Side-chain replacements in an antibody Fv designed against the mRNA interferase RelE

The target, bacterial RelE, has the sequence: MSYIIRFTEEARQDMKKLDGSVKKQVVAAILKVSKNPLPKNEGGLGNPLGNKHDNNLTGLCKIKILNPSIRIVYQLVRVDKVMNIIVIAARSDDEVYKIAAERTK

The starting Fv has the sequence: VH: QVQLVQSGAEVKKPGSSVKVSCKASGYTFTRYNISWVRQAPGQGLEYLGYIEIYSGTTNYNEKFKGRVTITADKSTSTAYMELSSLRSEDTAVYYCARDAGKFSEFAILDVWGQGTMVTVSS VL: DVVMTQSPLSLPVTLGQPASISCRSSQSVLDGLERLIPNWFQQRPGQSPRRLIYKTSSRASGVPDRFSGSGSGTDFTLKISRVEAEDVGVYYCMQDLQRPYTFGQGTKLEIK

Predicted structure:
């Protein structure tokens, strides 16, 4: 079930920093997941994030691109079927989770 | 009830500055942006820019860059718009409006203030 | 900047008859991902604007069901099924696809 894709202002800036080939891979990954971005345990393509650490990431999901190594974090707004992109970064999981937590406080 | 209440009308001379306030109530102020829009007499709507309340990040319409400053005070739930180097063509009604934030994807200009008339004349 | 073009700019309508306002944008998508989903605003004489339609076709709270929105790509329409006296005012479409937000020129609806 396809969701509407939206970006936070910070995520738009993240997107602008990407070179052309990486950007194409990011676009493709987001489009693929947007067809069913629900968490995997609800039958979707989303990797849900937890809140067992100092970072409260409940309600967020992650997309991982392996080559190049990119992390995309998004929020589900289920009522309106929006996939809201929060972070796009070439960073470690821990760094991305910290950024996502700061952007969603 | 969500409400935005603006400061009163102002009469200014060319070359001066004006600062309009916008007090928010009835919602979590930091979860939304505040945008500013103006309307010259008999004219359409013109977007000035916004502030993301949570982070303090601003974005200005390039047409007004260098003359407009948007700020907010979280403790009083109040946003401000300051326009400097006023000219007669800046005579307009200035509106604040609640705008989509990180958790409010379709709250785009969903609540408007009552407007503040700014008149610039010699 | 994304340009929003409204038609007509002046719309005299007989009370109880339908009205239709068109809005066309210069751009429909950003980065192949974000699609234009316009908003419609009503400004009654002497009042602040109020939001009528968001997400192309969703009515804002308190907006009567005689108002409807439709369209896709670059072409969008606001319809009023039966114009009432309280509908007099200026109607604006607005894009939020790209900063800065831009409005159409406005359509002045009058009862003739």
């Amino acid at each position: 079930m396809s969701y509407i894709i939206r970006f936070t202002e910070e995520a738009r800036q993240d997107m602008k920093k990407l070179d052309g080939s990486v950007k194409k891979q990011v676009v493709a990954a987001i489009l693929k997941v947007s067809k069913n971005p629900l968490p995997k345990n609800e039958g979707g393509l989303g990797n849900p994030l937890g809140n067992k650490h100092d970072n409260n990431l409940t309600g967020l999901c992650k997309i991982k691109i392996l080559n190049p190594s990119i992390r995309i974090v998004y929020q589900l707004v289920r009522v309106d079927k929006v996939m809201n992109i929060i972070v796009i970064a070439a960073r470690s999981d821990d760094e991305v989770y910290k950024i996502a937590a700061e952007r969603t406080k | 009830q969500v409400q935005l209440v603006q400061s009163g009308a102002e009469v200014k001379k060319p070359g001066s500055s004006v600062k309009v306030s916008c007090k928010a109530s009835g919602y979590t102020f930091t979860r939304y942006n505040i945008s500013w829009v103006r309307q010259a007499p008999g004219q359409g709507l013109e977007y000035l820019g916004y502030i993301e309340i949570y982070s303090g990040t601003t974005n200005y319409n390039e047409k007004f860059k260098g003359r407009v400053t948007i700020t907010a005070d979280k403790s009083t739930s109040t946003a401000y718009m300051e326009l400097s180097s006023l000219r007669s063509e800046d005579t307009a009604v200035y509106y604040c409006a609640r705008d989509a934030g990180k958790f409010s994807e379709f709250a785009i200009l969903d609540v408007w203030g009552q407007g503040t008339m700014v008149t610039v004349s010699s | 900047d994304v340009v929003m073009t409204q038609s007509p700019l002046s719309l005299p309508v007989t009370l109880g008859q339908p009205a239709s306002i068109s809005c066309r944008s210069s751009q429909s998508v950003l980065d192949g991902l974000e699609r234009l989903i316009p908003n419609w605003f009503q400004q009654r004489p002497g009042q602040s604007p109020r939001r009528l339609i968001y997400k192309t076709s969703s009515r804002a709270s308190g907006v009567p069901d005689r108002f409807s929105g439709s369209g896709s790509g670059t072409d969008f329409t606001l319809k009023i099924s039966r114009v009432e006296a309280e509908d007099v005012g200026v109607y604006y479409c607005m894009q939020d696809l790209q900063r800065p937000y831009t409005f159409g020129q406005g359509t002045k609806l009058e009862i003739k």

The site spans strand residues Ile4 to Phe7, Gln75, Val77, Val82 and Asn84, the loop residue Asp80, and helices bearing charged Glu10, Arg12 and Lys23 and hydrophobic Met15, Val27, Ile30 and Leu31. Target residues are unprefixed, while H: and L: mark the binder's heavy and light chains, each numbered sequentially. All structures and outcomes are computed, not measured. Each variant is built on and compared with the incumbent, the best design so far.

The first variant, H:K102M with L:L33I, scores below the start. In CDR-H3, H:Lys102 forms a salt bridge with Glu10, while L:Leu33 in CDR-L1 lies against a hydrophobic patch of Ile5, Phe7, Val27, Ile30 and Leu31. Lost charge or altered branching could be responsible, but the variant cannot be placed reliably.

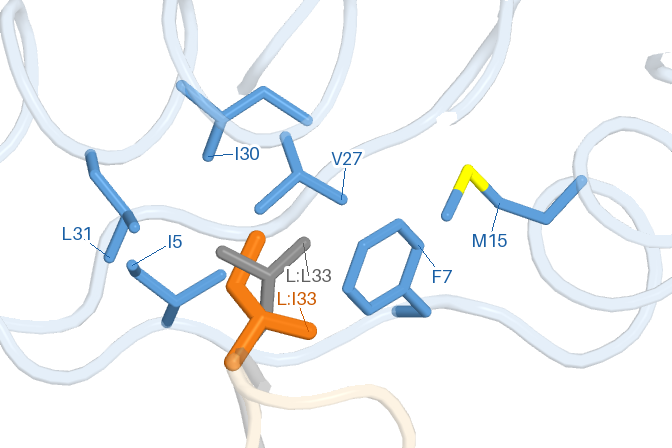
L:L33I beside Ile5, Phe7 and Leu31, with the old side chain gray, the new one orange and target residues blue. Throughout, dashed lines are the polar contacts of just the one model drawn; only those that persist from model to model count as bonds in the text.

H:E105P with L:D96Y is predicted to strengthen binding. Proline keeps the glutamate's contacts with Val77 and Val82 and removes a negative charge near Asp80, plausibly relieving repulsion. In CDR-L3, tyrosine rests against Arg6, which aspartate only grazed. Arg6 also gains a salt bridge to L:Glu34 and loses contacts with L:Arg35 and L:Ile37. Both replacements enter the incumbent, their contributions unresolved.

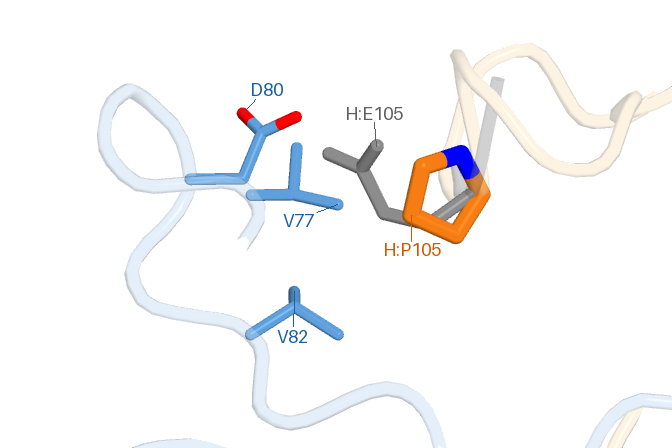
H:E105P with Val77, Asp80 and Val82.

Combining H:Y50R and H:F103M leaves the score about level, so neither is kept. Arginine makes no steady contact where H:Tyr50 brushed Glu9. Methionine settles against Gln75 and Val77, whereas phenylalanine only skimmed Gln75 and Thr104, but the closer packing brings the pair no net advantage.

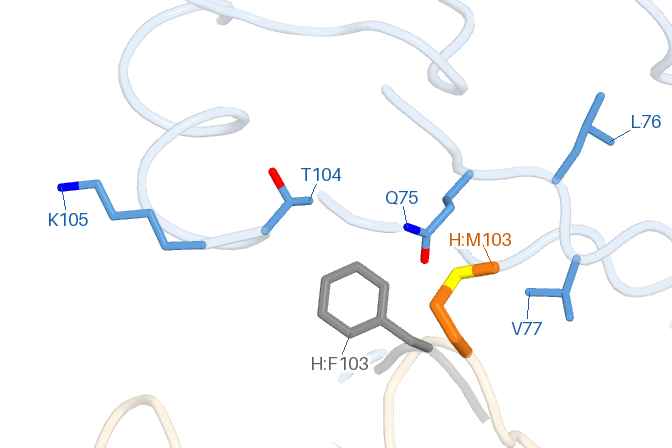
H:F103M with Gln75, Val77 and Thr104.

H:Y50H with L:L33W gives a large predicted loss and no dependable model of the complex. Because H:Tyr50 hardly reaches Glu9, the likelier cause is tryptophan, which may be too bulky for the space leucine occupies on the hydrophobic patch.

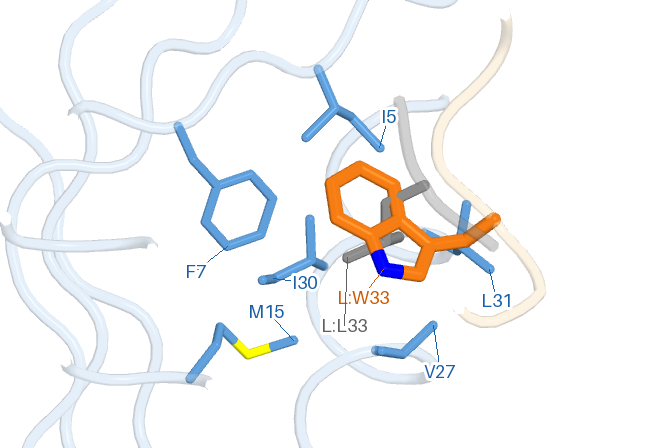
L:L33W with Phe7, Val27, Ile30 and Leu31.

The variant carrying H:I53P, H:K102A and L:D31R scores far below the incumbent, and its placement is uncertain. H:Ile53 has no steady target contact, though proline could distort CDR-H2. Alanine cannot maintain the lysine's salt bridge to Glu10, and arginine reverses the charge that pairs L:Asp31 with Lys23.

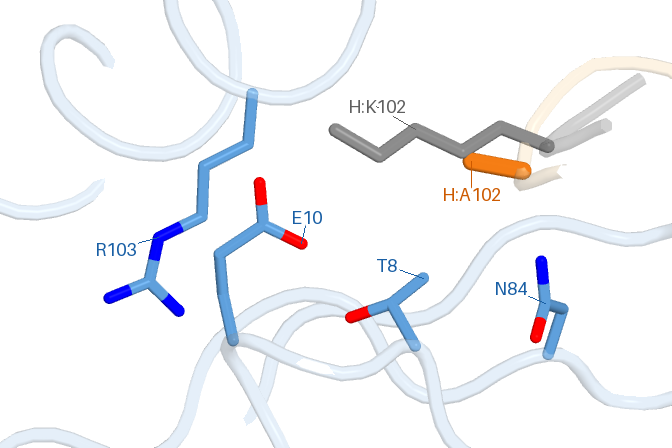
H:K102A laid onto the incumbent's pose, with Thr8, Glu10, Asn84 and Arg103.

With H:K102N and L:K55Y, the Fv is predicted to bind much more weakly. No reliable structure emerges, but both lysines normally face acids: H:Lys102 pairs with Glu10, and L:Lys55 in CDR-L2 with Asp80. Neutralizing both presumably removes attraction at two separate points.

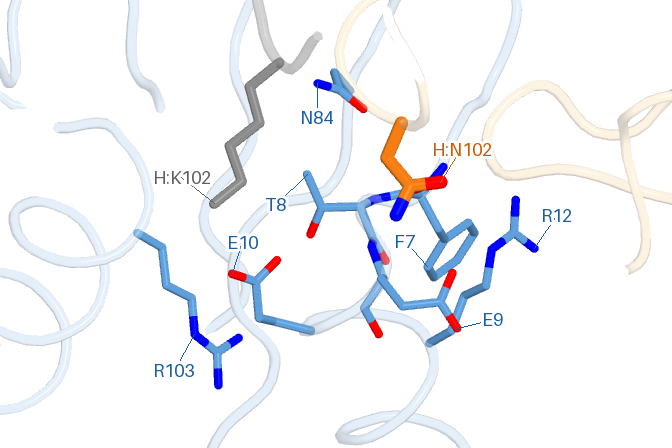
H:K102N laid onto the incumbent's pose, with Thr8, Glu10 and Asn84.

H:Y54W with L:L33D is far inferior by the score, and the new contacts cannot be assigned. Tryptophan enlarges a CDR-H2 ring that lies against Lys105. Aspartate is probably the harsher replacement, since burying a carboxylate in leucine's hydrophobic surroundings would strip it of water without offering a charged partner.

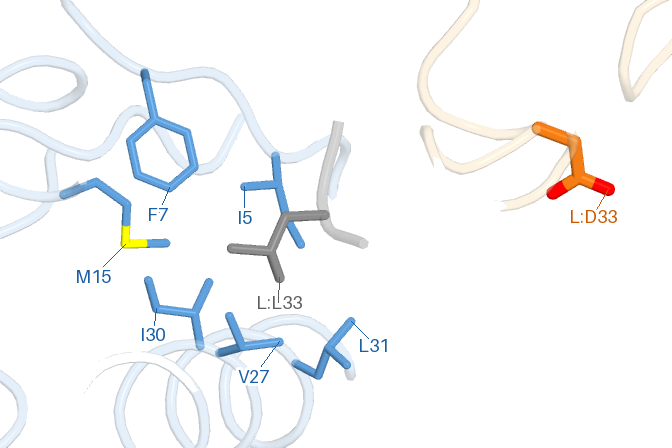
L:L33D laid onto the incumbent's pose, with Ile5, Phe7 and Leu31.

H:Y54R with L:Y96N scores about the same as the incumbent, which stands. Arginine trades packing against Lys105 for a salt bridge to Glu10, a hydrogen bond to the Glu102 backbone and contact with Arg103. Asparagine gives up the tyrosine's contact with Arg6, which also parts from H:Phe106 and loses its bridge to L:Glu34. Gains and losses may cancel.

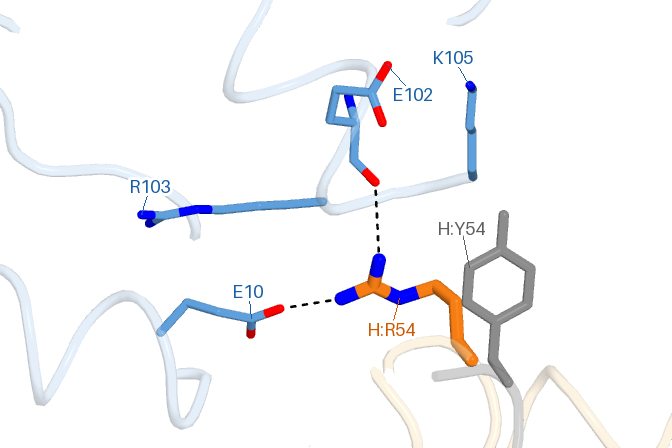
H:Y54R with Glu10, Glu102, Arg103 and Lys105.

Together, H:K102L and L:E34Q are predicted to weaken binding. Leucine touches only Thr104, forfeiting the bridge to Glu10 and the hydrogen bonds to Asn84 and the Arg103 backbone. Glutamine stays against Arg6 and Phe7 and bonds to the Phe7 backbone, but lacks glutamate's salt bridges to Arg6 and Arg12. The neutral contacts apparently do not compensate.

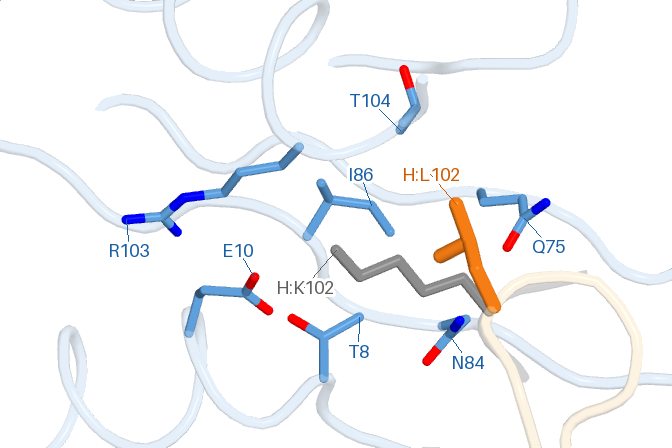
H:K102L with Glu10, Asn84, Arg103 and Thr104.

A large predicted loss follows H:F106P with L:D31E, for which no trustworthy pose is obtained. H:Phe106 spans Ile4, Arg6, Asp80 and Val82, a surface proline is unlikely to cover, and consecutive prolines may reshape CDR-H3. Glutamate preserves the charge facing Lys23, although its extra length could also matter.

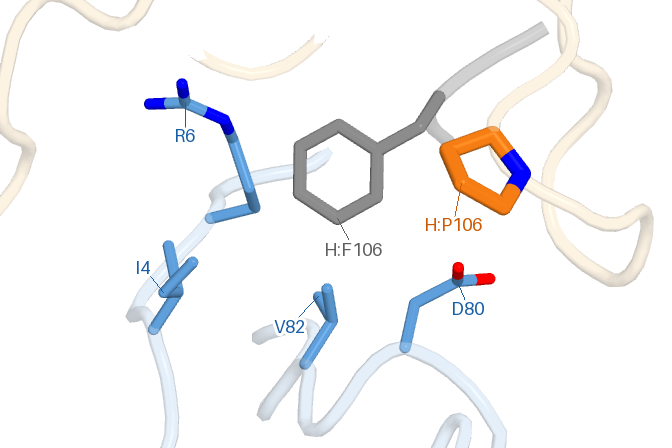
H:F106P with Ile4, Arg6, Asp80 and Val82.

L:I37Y with L:Y96D scores above the incumbent and replaces it. Tyrosine keeps isoleucine's contact with Ile4, while the restored L:Asp96 now forms a salt bridge with Arg6 in place of L:Glu34. The backbone hydrogen bond from L:Arg35 to Arg6 also returns. Since the same aspartate scarcely reaches Arg6 in the starting design, its role seems to depend on its neighbours.

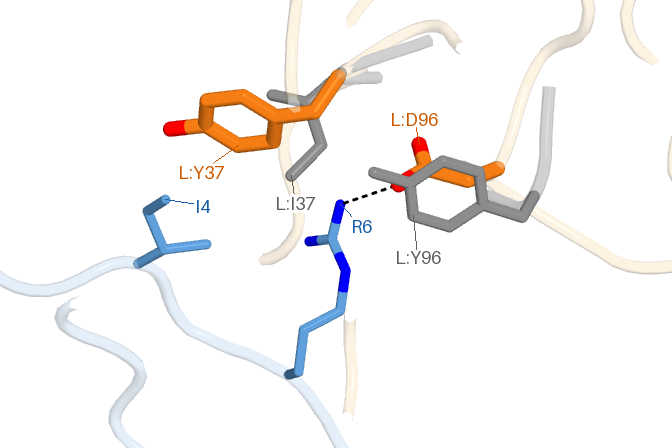
L:I37Y and L:Y96D with Ile4 and Arg6.

H:E52R and H:F103E produce no appreciable change in score and are not retained. Arginine turns a like-charge approach to Glu10 into a salt bridge, but H:Lys102 loses its own bridge and its contacts with Thr8 and Asn84, suggesting competition for one acid. Glutamate only grazes Gln75 and Val77, whereas phenylalanine lay against Gln75 and Thr104.

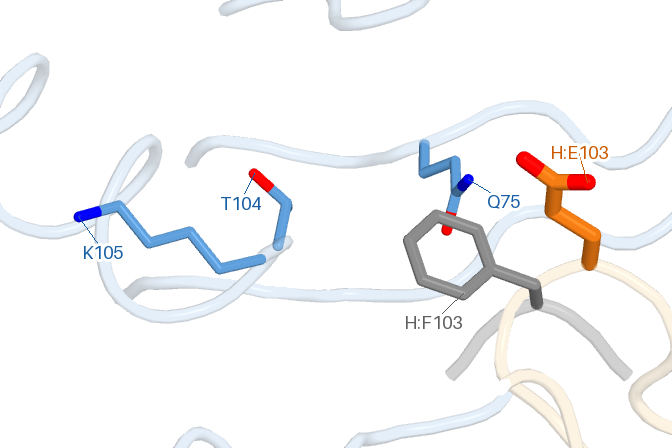
H:F103E with Gln75, Thr104 and Lys105.

The combination of H:P105Y, H:F106M and L:D96K is inferior by the score. Tyrosine preserves proline's contacts with Val77 and Val82, but methionine keeps only Asp80 among phenylalanine's partners. Lysine cannot pair with Arg6 and finds no steady contact, and the bridge from L:Asp31 to Lys23 also disappears. Reduced packing and lost ion pairs may both contribute.

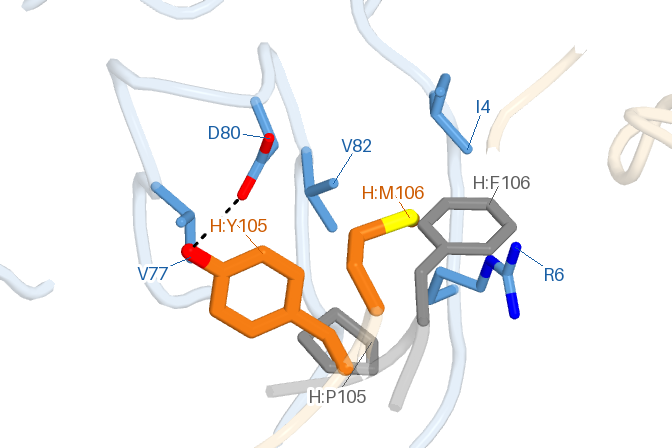
H:P105Y and H:F106M with Ile4, Arg6, Val77, Asp80 and Val82.

H:F103I with H:P105S roughly matches the incumbent's score and is set aside. Isoleucine makes only glancing contact with Gln75 and Val77, serine keeps Val82 but not Val77, and L:Lys55 loses its bridge to Asp80. The contacts do not explain why these losses cost so little.

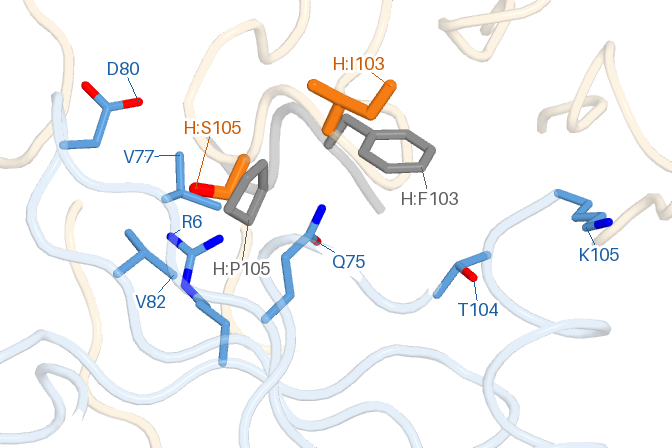
H:P105S and H:F103I with Gln75, Val77, Val82 and Thr104.

Pairing H:K102N with L:D31V gives a predicted loss. Asparagine retains the lysine's contact with Thr8 and its hydrogen bonds to Asn84 and Arg103, but not the bridge to Glu10. Valine exchanges the bridge to Lys23 for packing against Met15. With those hydrogen bonds intact, one or both missing charges are the likely cause.

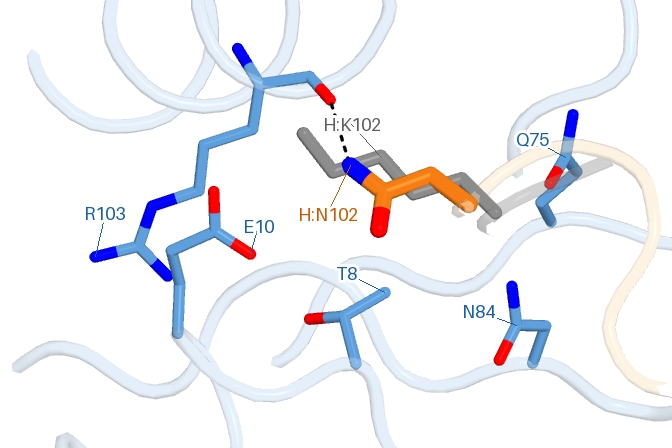
H:K102N with Thr8, Glu10, Asn84 and Arg103.

L:L30Y with L:K55N scores far below the incumbent. Tyrosine rests on Arg12, which leucine hardly reached. Asparagine, however, loses the lysine's salt bridge and hydrogen bond to Asp80 and most of its contact with Ile4, while H:Phe106 parts from Arg6. Both variants lacking L:Lys55 fare very poorly, which implicates it without isolating it.

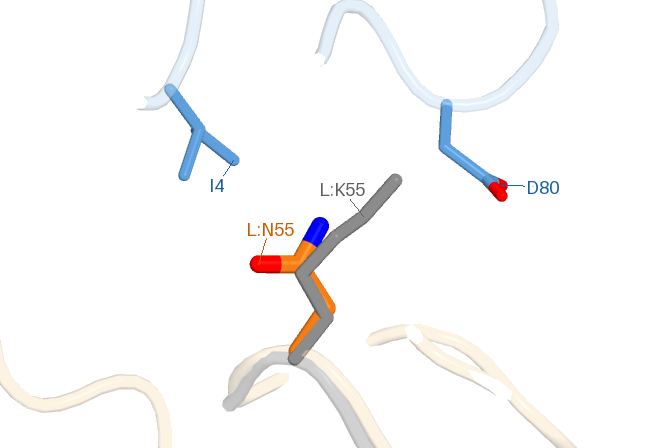
L:K55N with Ile4 and Asp80.

The variant with H:F106N, L:L33M and L:R35S is predicted to bind more weakly. Methionine still covers the hydrophobic patch, exchanging Ile5 for Met15. The cost more probably lies elsewhere: asparagine keeps only Asp80 from phenylalanine's footprint, serine loses the backbone hydrogen bond to Arg6, and L:Lys55 no longer bridges to Asp80.

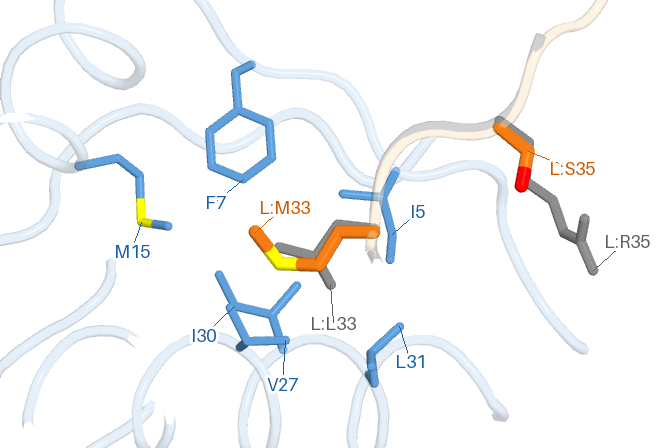
L:L33M and L:R35S with Ile5, Phe7, Met15 and Leu31.

H:F103N, L:L33V and L:Y54R together yield a predicted gain, and all are kept. Asparagine replaces packing against Gln75 and Thr104 with a hydrogen bond to Gln75. Valine retains Ile5, Phe7 and Leu31 but no longer reaches Val27 or Ile30. In the framework, arginine forms a salt bridge with Asp80, which tyrosine merely brushed. The new polar contacts may outweigh the reduced packing, though no single replacement can be credited.

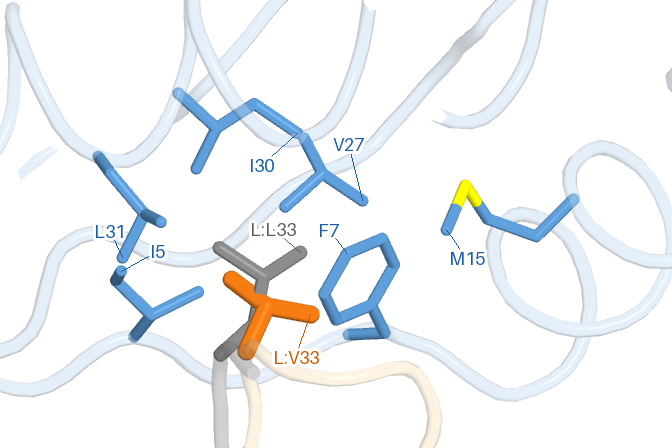
L:L33V with Ile5, Phe7, Val27, Ile30 and Leu31.

This variant is the best overall and scores far above the start, with an interface predicted at moderate confidence. It carries H:F103N, H:E105P, L:L33V, L:I37Y and L:Y54R, giving the sequence: VH: QVQLVQSGAEVKKPGSSVKVSCKASGYTFTRYNISWVRQAPGQGLEYLGYIEIYSGTTNYNEKFKGRVTITADKSTSTAYMELSSLRSEDTAVYYCARDAGKNSPFAILDVWGQGTMVTVSS VL: DVVMTQSPLSLPVTLGQPASISCRSSQSVLDGVERLYPNWFQQRPGQSPRRLIRKTSSRASGVPDRFSGSGSGTDFTLKISRVEAEDVGVYYCMQDLQRPYTFGQGTKLEIK

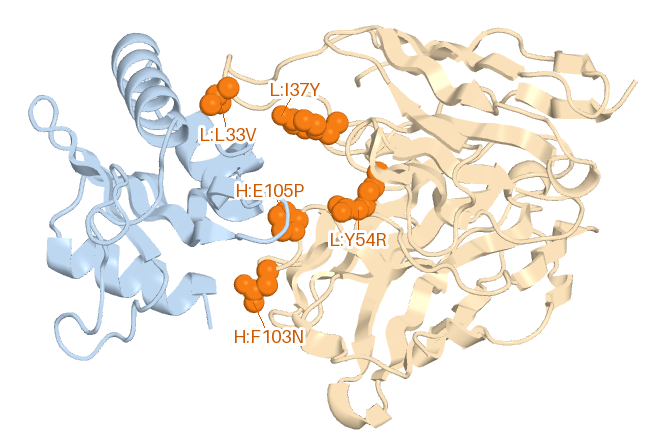
The final complex, with RelE pale blue, the Fv pale orange and side chains that differ from the start as orange spheres.

Because every variant combines replacements, preferences at single positions are inferences. The predictions favor complementary charges across the site: H:Lys102 for Glu10, L:Lys55 and L:Arg54 for Asp80, L:Asp31 for Lys23, L:Glu34 for Arg12, and L:Asp96, accompanied by L:Tyr37, for Arg6. They also favor two hydrophobic anchors, the ring of H:Phe106 across Ile4, Arg6 and Val82, and valine or leucine at L:33 against Ile5, Phe7 and Leu31. H:103 is permissive, with asparagine suiting Gln75, and H:105 accepts a small neutral residue such as proline or serine. The predictions disfavor neutralizing H:Lys102 or L:Lys55, removing the H:Phe106 ring, and placing great bulk or a negative charge at L:33, while additional positive charge near Glu10 shows no net benefit in the combinations tried.